The target is dUTP diphosphatase from Paenibacillus.

Target sequence: MKQPFHLKVGVKKLNDLATIPEYKSVGAAGFDLATTEDIIIPANSIFKSYDGEEIYLINNNSAIAGTGLSFEIPEGYELEVRGRSGNAFKYRVFSFNGTIDCDYRGEVKLLLMNFGDKDIEFKAGERVAQGVIKKIEQVTFIEKEELSETERGENGLGSTGLKA

Starting binder sequence: MRRINVPLPPNPFPPDGSEQFLFLKVRRTGTDDFGIVTVTVRDGEVESVEFETADEFDRDRTTRNVKRFAREELGVDLSGFEFEFIDV

Computed backbone of the complex, before any changes:
């Protein structure tokens, strides 16, 4: 098979600064998303130590960036927004992973979070996240008293440290 | 003090701006143990304070420290609030 059959996804520029996404290579799973804005993502800027504990204000270390793009995603698919691994490694900047439903026609916005110790700036046109088009299934849940047994069973990672 | 008299940090959730959150991280000095304080603010007034952790924290100490941080660094008076402690 020489060429895969490519799904078509509509995309609209909402302003002149928007850039139509491109895949970096033929085998790439995701396409880069660029900010249309100059943004500063603050580091954690306020902390104090009290009686054996350090307290930080943590929701001051984020910024919202617009992409200037709206998408027409086919039914049965979603657009997943992910961080770029290079930004995490180099800057300690992460993107909140979000799902864009197929009927959403608004601007795709990015929530960027800085877990580093200095402010990070991105200029308009810089790539700050990536998008992945995924096939999804909407399911009907069937409540059961018992589930089938598997070799894995209940084995896996333990309980989480935080609730969502 | 002026930080308390400024708008809360940007938070896109919920989009109508009627409810806002402050998130604080509490770390026990010299360890990787931490918990998250969520302060829920509705229409400019504190509604609730929750502390969630999977680690061991002294509840009385953490409550005192968080209330002090809020007063001194955020200008928010949390006296009279009982924290909800959520163990995971």
């Amino acid at each position: 098979m020489k060429q895969p059959f490519h799904l078509k996804v509509g995309v609209k520029k909402l302003n002149d600064l928007a850039t139509i996404p491109e895949y970096k290579s033929v085998g790439a799973a995701g396409f880069d998303l660029a900010t249309t804005e100059d943004i500063i993502i603050p580091a954690n800027s306020i902390f104090k130590s009290y009686d054996g504990e350090e307290i930080y204000l943590i929701n001051n270390n984020s910024a919202i960036a617009g992409t200037g793009l709206s998408f027409e995603i086919p039914e049965g698919y979603e657009l997943e927004v992910r961080g770029r691994s290079g930004n995490a490694f180099k800057y300690r900047v992460f993107s909140f992973n979000g799902t864009i439903d197929c009927d959403y026609r608004g601007e795709v916005k990015l929530l960027l979070m800085n877990f580093g110790d200095k402010d990070i700036e991105f200029k308009a046109g810089e790539r700050v996240a990536q998008g992945v088009i995924k096939k999804i299934e909407q399911v009907t849940f069937i409540e059961k008293e018992e589930l089938s047994e598997t070799e894995r069973g209940e084995n896996g990672l333990g309980s989480t440290g935080l609730k969502a | 003090m002026r930080r308390i008299n400024v708008p809360l940090p940007p938070n896109p959730f919920p989009p109508d701006g009627s409810e806002q959150f402050l998130f604080l991280k509490v770390r026990r000095t010299g360890t990787d143990d931490f918990g998250i304080v969520t302060v829920t603010v509705r229409d400019g007034e504190v509604e609730s304070v929750e502390f969630e952790t999977a680690d061991e924290f002294d509840r009385d100490r953490t409550t005192r420290n968080v209330k002090r941080f809020a007063r001194e660094e955020l200008g928010v008076d949390l006296s009279g609030f009982e924290f909800e402690f959520i163990d995971v």

All structures and binding outcomes here are computed predictions, not measurements.

## Mutant 1

What does Pro9Ile + Arg28Lys do to the starting binder?

Prediction: The mutant is far more likely to bind, by the model. In the binder's loop, Pro9 rests against target Asn59, while Ile9 also reaches Leu111, a good partner for a branched hydrophobic side chain. Strand position 28 only grazes the target with either residue. The binder shifts, bringing its Phe13 against target Val81, Asn97 and Gly98. Better loop packing is a plausible cause, though neither mutation is tested alone. This mutant becomes the template, the design on which further mutations are made.

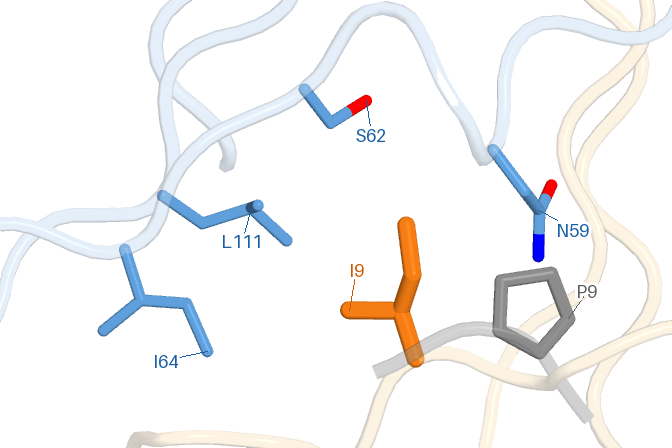
Pro9Ile near target Asn59, Ser62, Ile64 and Leu111, with the old binder laid onto the new pose (old side chain gray, new one orange, target residues blue). Only one of the repeated predictions is pictured each time, with dashes for its possible hydrogen bonds; a bond that most other predictions lack is treated as absent in the text.

## Mutant 2

How does Pro14Asp + Thr29Lys + Glu52Tyr compare with the template?

Prediction: It scores below the template. The binder's loop loses the contact of Pro14 with target Tyr104, and its third strand loses that of Glu52 with Phe89. Lys29 keeps the backbone pairing with target Gly52 but lacks threonine's additional hydrogen bond. Any of these losses could contribute, and the template stays.

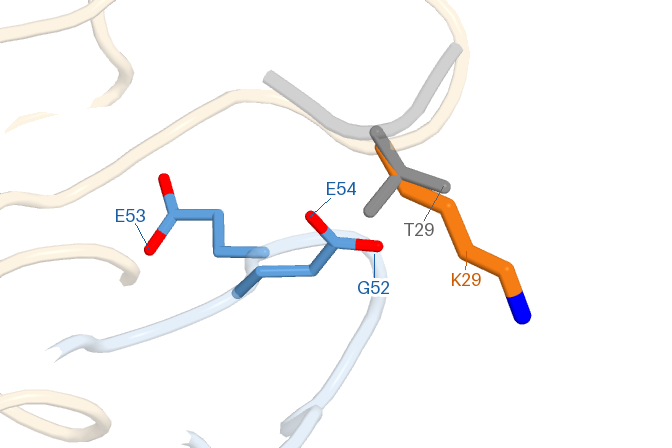
Thr29Lys beside target Gly52, Glu53 and Glu54.

## Mutant 3

What follows from Leu22His + Lys25Gly in the binder's first strand?

Prediction: The modelled interaction gets much weaker. Leu22 hardly meets the target, and His22 has no steady contact. Lys25, however, lies against target Tyr56, Ile58 and Phe115 and hydrogen-bonds to the Phe115 backbone. Glycine keeps only the backbone pairing with Tyr56. Losing that long side chain, and making the strand more flexible, probably explains much of the drop.

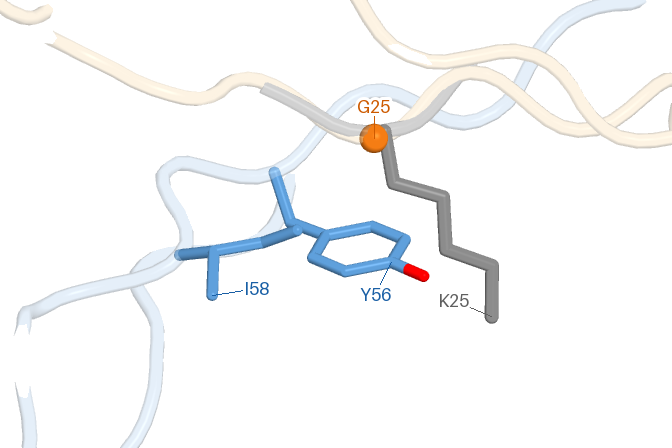
Lys25Gly near target Tyr56 and Ile58, with the old binder laid onto the new pose.

## Mutant 4

How does the binder fare with Phe13Leu + Gly35Asn + Arg68Lys?

Prediction: It scores far below the template, and the model cannot place it reliably. In the template, binder Phe13 sits among target Val81, Phe96, Asn97, Gly98 and Ile100. Strand residue Gly35 brushes target Phe89, and helix residue Arg68 leans on Tyr50. Without a dependable structure, the loss cannot be traced to any one site.

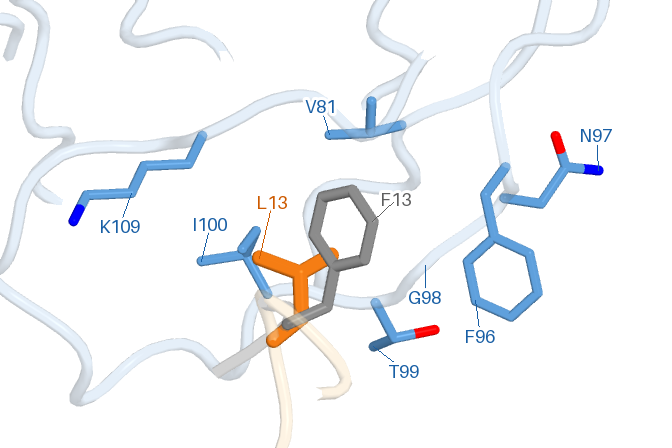
Phe13Leu laid onto the template's pose, near target Val81, Phe96, Gly98 and Ile100.

## Mutant 5

What is the effect of Pro14Glu + Ile36Val?

Prediction: The mutant scores about level with the template, which is kept. Binder Glu14 gives up proline's contact with target Tyr104. In the second strand, the shorter Val36 still touches target Phe115 but no longer Phe89 or Phe94. These contacts seem dispensable here, suggesting that losing the Tyr104 contact is not enough to explain mutant 2.

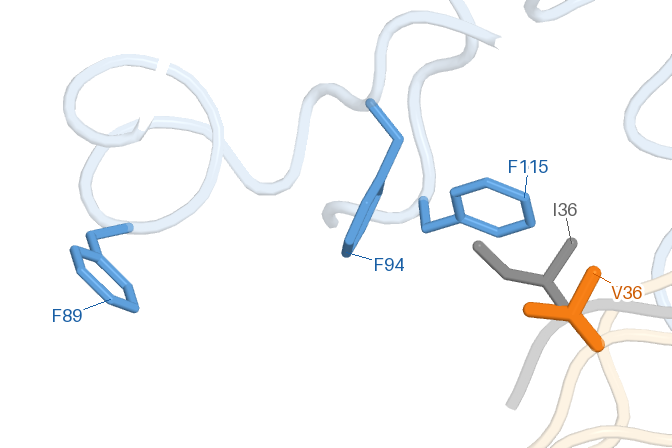
Ile36Val beside target Phe89, Phe94 and Phe115.

## Mutant 6

Where does Phe23Gln + Thr29Leu leave the binder?

Prediction: By the model, it is much less likely to bind. Phe23, in the binder's first strand, fits against target Ile58, Phe96, Leu111 and Met113. Polar Gln23 retains only the packing and backbone pairing with Ile58, and binder Ile9 and Pro12 also lose Leu111. Leu29 trades a hydrogen bond for packing against target Glu53 and Glu54. Removing the aromatic ring from its hydrophobic patch is the likelier cause.

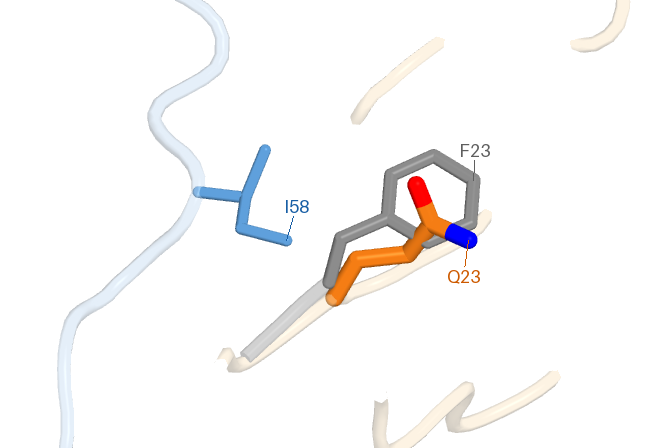
Phe23Gln beside target Ile58, with the old binder laid onto the new pose.

## Mutant 7

What happens with Phe13Leu + Arg27Ser + Phe34Trp?

Prediction: The mutant falls far below the template, with no trustworthy pose. Serine cannot reproduce the salt bridge from binder Arg27 to target Glu54. Tryptophan adds bulk where binder Phe34 meets target Phe89, Arg92 and Phe115. Phe13Leu is shared with mutant 4, which makes it a suspect, but its companions could be responsible in both cases.

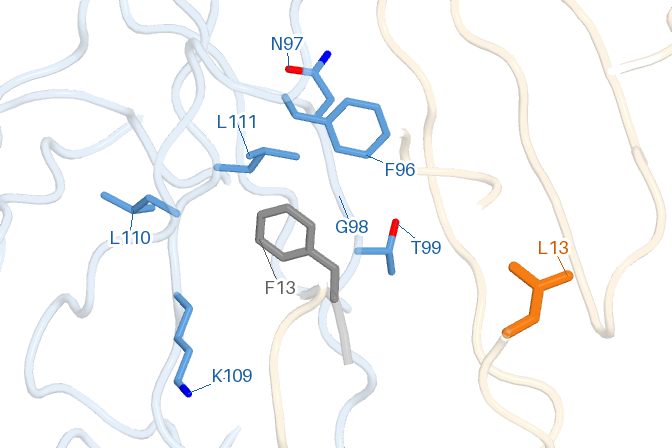
Phe13Leu laid onto the template's pose, near target Phe96, Gly98, Lys109 and Leu111.

## Mutant 8

What does the model make of Leu24Glu + Glu52Arg?

Prediction: A much weaker interaction results. Leu24, in the binder's first strand, nestles against target Ile55 and Leu57, whereas Glu24 only skims the target. Neighbouring binder Phe23 also loses Phe96, Leu111 and Met113. A charge probably suits this hydrophobic spot poorly, although binder Arg52 giving up the contact with target Phe89 may add to the cost.

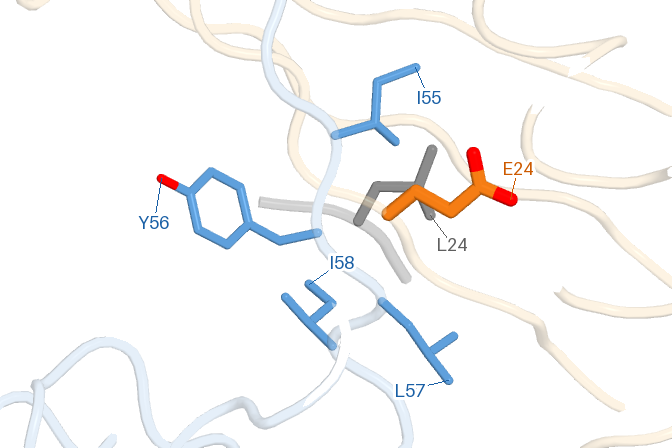
Leu24Glu beside target Ile55, Tyr56, Leu57 and Ile58.

## Mutant 9

How does Pro14Tyr + Arg61Lys score?

Prediction: It comes out below the template. Binder Tyr14 finds no steady partner. In the helix, Arg61 forms a salt bridge with target Asp51, while Lys61 bonds to that residue's backbone instead, still packing against Asp51 and Glu53. Arginine's longer reach may matter, since mutant 5 tolerates losing the contact at position 14.

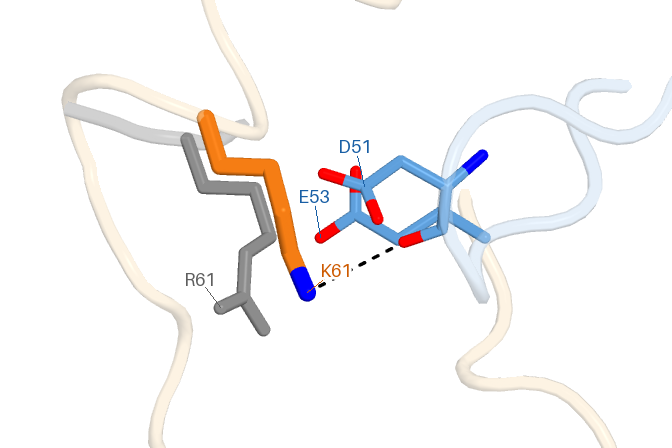
Arg61Lys beside target Asp51 and Glu53.

## Mutant 10

What comes of Phe13Asn + Lys25Asp + Glu72Arg?

Prediction: Binding becomes far less likely, by the model, and no reliable pose emerges. Binder Asn13 removes an aromatic ring from the loop, and Asp25 puts a short, negative side chain where lysine stretches across target Tyr56, Ile58 and Phe115. Helix residue Glu72 has only a glancing contact with target Tyr50 to lose. Position 25 is a suspect given mutant 3, but it is not isolated.

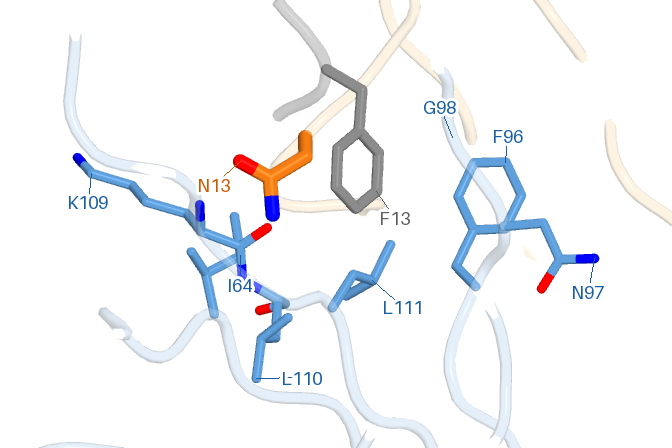
Phe13Asn laid onto the template's pose, near target Ile64, Phe96, Lys109 and Leu111.

## Mutant 11

What is the outcome of Phe13Tyr + Arg59Glu?

Prediction: The modelled interaction is essentially unchanged, so the template stays. Binder Tyr13 keeps most of phenylalanine's packing, loses target Ile100, and hydrogen-bonds to the backbones of Lys109 and Leu111. The site evidently accommodates a polar group, though added hydrogen bonds need not bring a gain. Binder position 59, in the helix, has no steady contact with either charge.

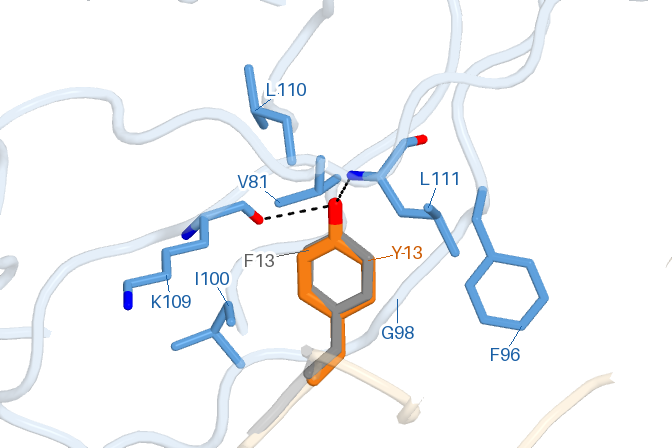
Phe13Tyr near target Val81, Phe96, Lys109 and Leu111.

## Mutant 12

How does the binder respond to Pro7Glu + Phe13Asn + Thr29Lys?

Prediction: It scores above the template and takes its place. Binder Asn13 gives up most of the ring's contacts, but packs against target Ile100 and Lys109 and hydrogen-bonds to the Lys109 backbone. Glu7 keeps proline's backbone bond to target Asn59. Lys29 stays paired with target Gly52 and now touches Glu54, while binder Lys25 gains a salt bridge to Asp117.

No single mutation can take the credit. Phe13Asn and Thr29Lys each appear earlier in a lower-scoring mutant, so their effects seem to depend on, or be outweighed by, the accompanying changes.

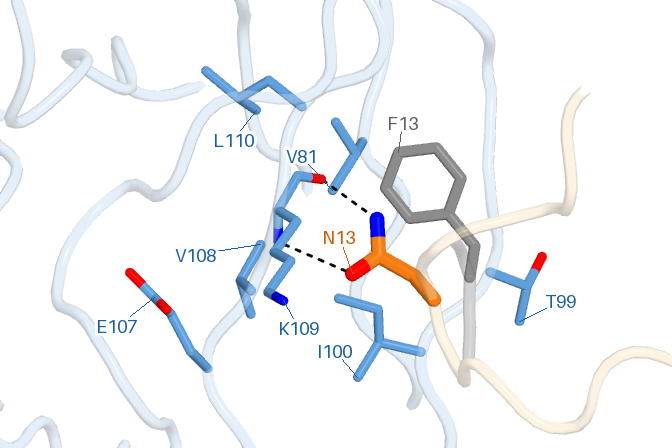
Phe13Asn near target Val81, Ile100, Glu107 and Lys109.

## Mutant 13

What does Asn11Gly + Lys25Glu do to the new template?

Prediction: The modelled interaction weakens sharply. Binder position 11 has no steady contact before or after. Glu25 forms a salt bridge with target Arg92, but loses lysine's bridge to Asp117, its bond to the Phe115 backbone and its packing on Tyr56 and Ile58. Binder Arg27 also ends up near the like-charged Arg92. Every mutant replacing Lys25 scores far lower, suggesting that its length and positive charge matter, though glycine could also loosen the loop here.

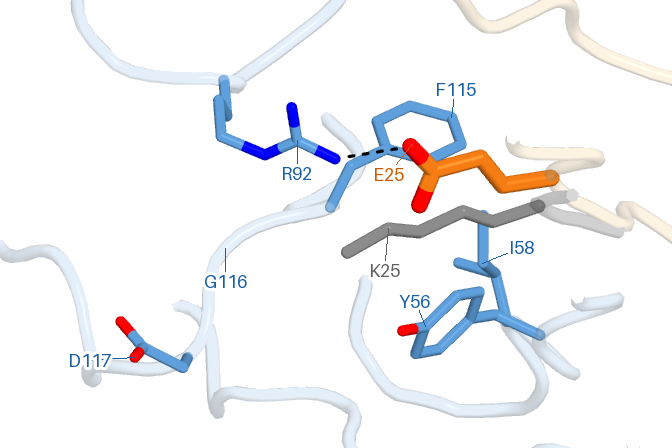
Lys25Glu among target Tyr56, Ile58, Arg92, Phe115 and Asp117.

## Mutant 14

What about Ile9Gln + Pro12Asp in the binder's loop?

Prediction: This mutant scores far below the template. Binder Ile9 packs against target Asn59 and Leu111, and Pro12 against Ile64, Lys109 and Leu111. Neither polar replacement holds a steady contact. The pose shifts, and binder Glu7 and Asn13 lose their hydrogen bonds to the target. The nonpolar pair probably anchors the loop, consistent with mutant 1.

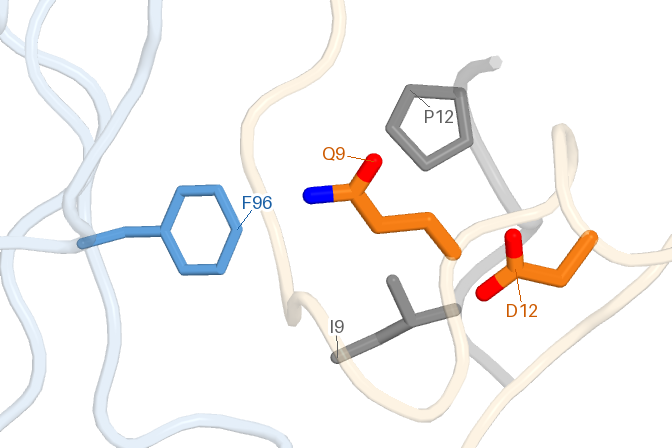
Ile9Gln + Pro12Asp with target Phe96, the old binder laid onto the new pose.

## Mutant 15

How does Glu7Pro + Phe69Tyr compare?

Prediction: It is about as likely to bind as the template, by the model, and is not carried forward. The restored binder Pro7 makes the same backbone bond to target Asn59, hinting that Glu7 adds little in mutant 12. In the helix, Tyr69 packs against target Lys48, Tyr50 and Ile55 just as phenylalanine does, so either ring appears to serve.

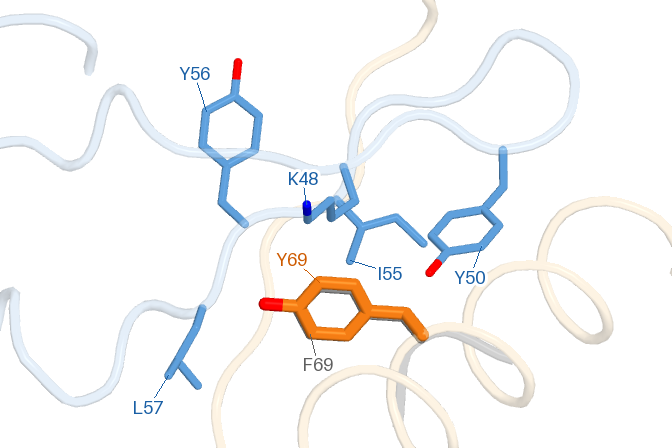
Phe69Tyr beside target Lys48, Tyr50 and Ile55.

## Mutant 16

What results from Leu24His + Arg27His + Arg68Lys?

Prediction: The score drops far below the template's, and the model finds no convincing pose. Binder His24 brings a polar ring to the site where leucine meets target Ile55 and Leu57. Shorter, mostly neutral His27 is unlikely to keep arginine's salt bridge, now with target Asp117. Lys68 replaces the arginine resting on target Tyr50. Each position also changes in an earlier low-scoring mutant, so the cause remains open.

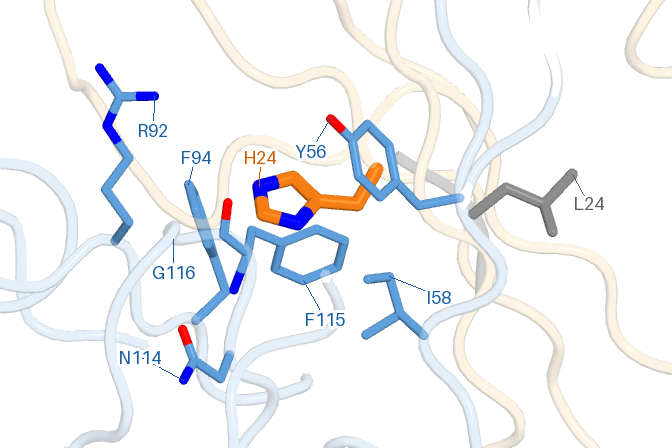
Leu24His laid onto the template's pose, near target Tyr56, Ile58, Arg92 and Phe115.

## What the predictions favor

The best design is mutant 12, which carries Pro7Glu + Pro9Ile + Phe13Asn + Arg28Lys + Thr29Lys. It scores far above the starting binder and has a confidently predicted interface.

Final binder sequence: MRRINVELIPNPNPPDGSEQFLFLKVRKKGTDDFGIVTVTVRDGEVESVEFETADEFDRDRTTRNVKRFAREELGVDLSGFEFEFIDV

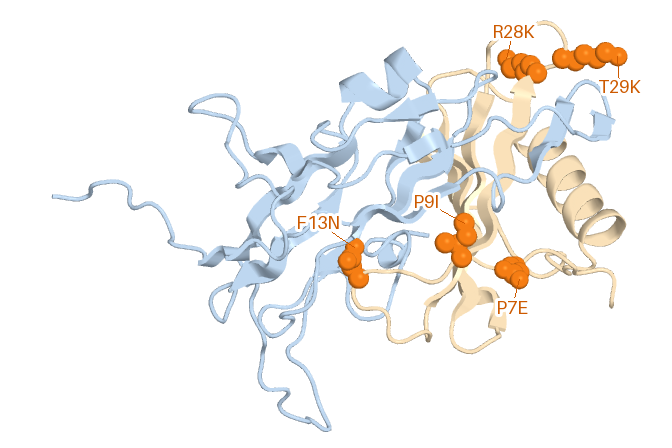
The whole final complex, with the target pale blue, the binder pale orange and side chains that differ from the start as orange spheres.

The predictions favor a binder whose residues 23, 25, 27 and 29 pair backbone to backbone with the target stretch from Gly52 to Ile58. Along that pairing, they favor aromatic Phe23 against target Phe96, Leu111 and Met113, hydrophobic Leu24 against Ile55 and Leu57, and long, positive Lys25 and Arg27 within reach of Asp117.

In the binder's loop, nonpolar Ile9 and Pro12 suit the surface around target Leu111. Position 13 can hold an aromatic ring or, in the right setting, an asparagine bonding to the target backbone. In the helix, the model favors Arg61 facing target Asp51 and accepts either phenylalanine or tyrosine at 69.

The changes to avoid are polar or charged residues at binder positions 9, 12, 23 and 24, and glycine or an acid at 25. Leucine at 13, lysine at 68 and replacements of Arg27 or Glu52 also deserve caution, as they occur only in lower-scoring mutants. All these preferences are inferred from mutations made in combination.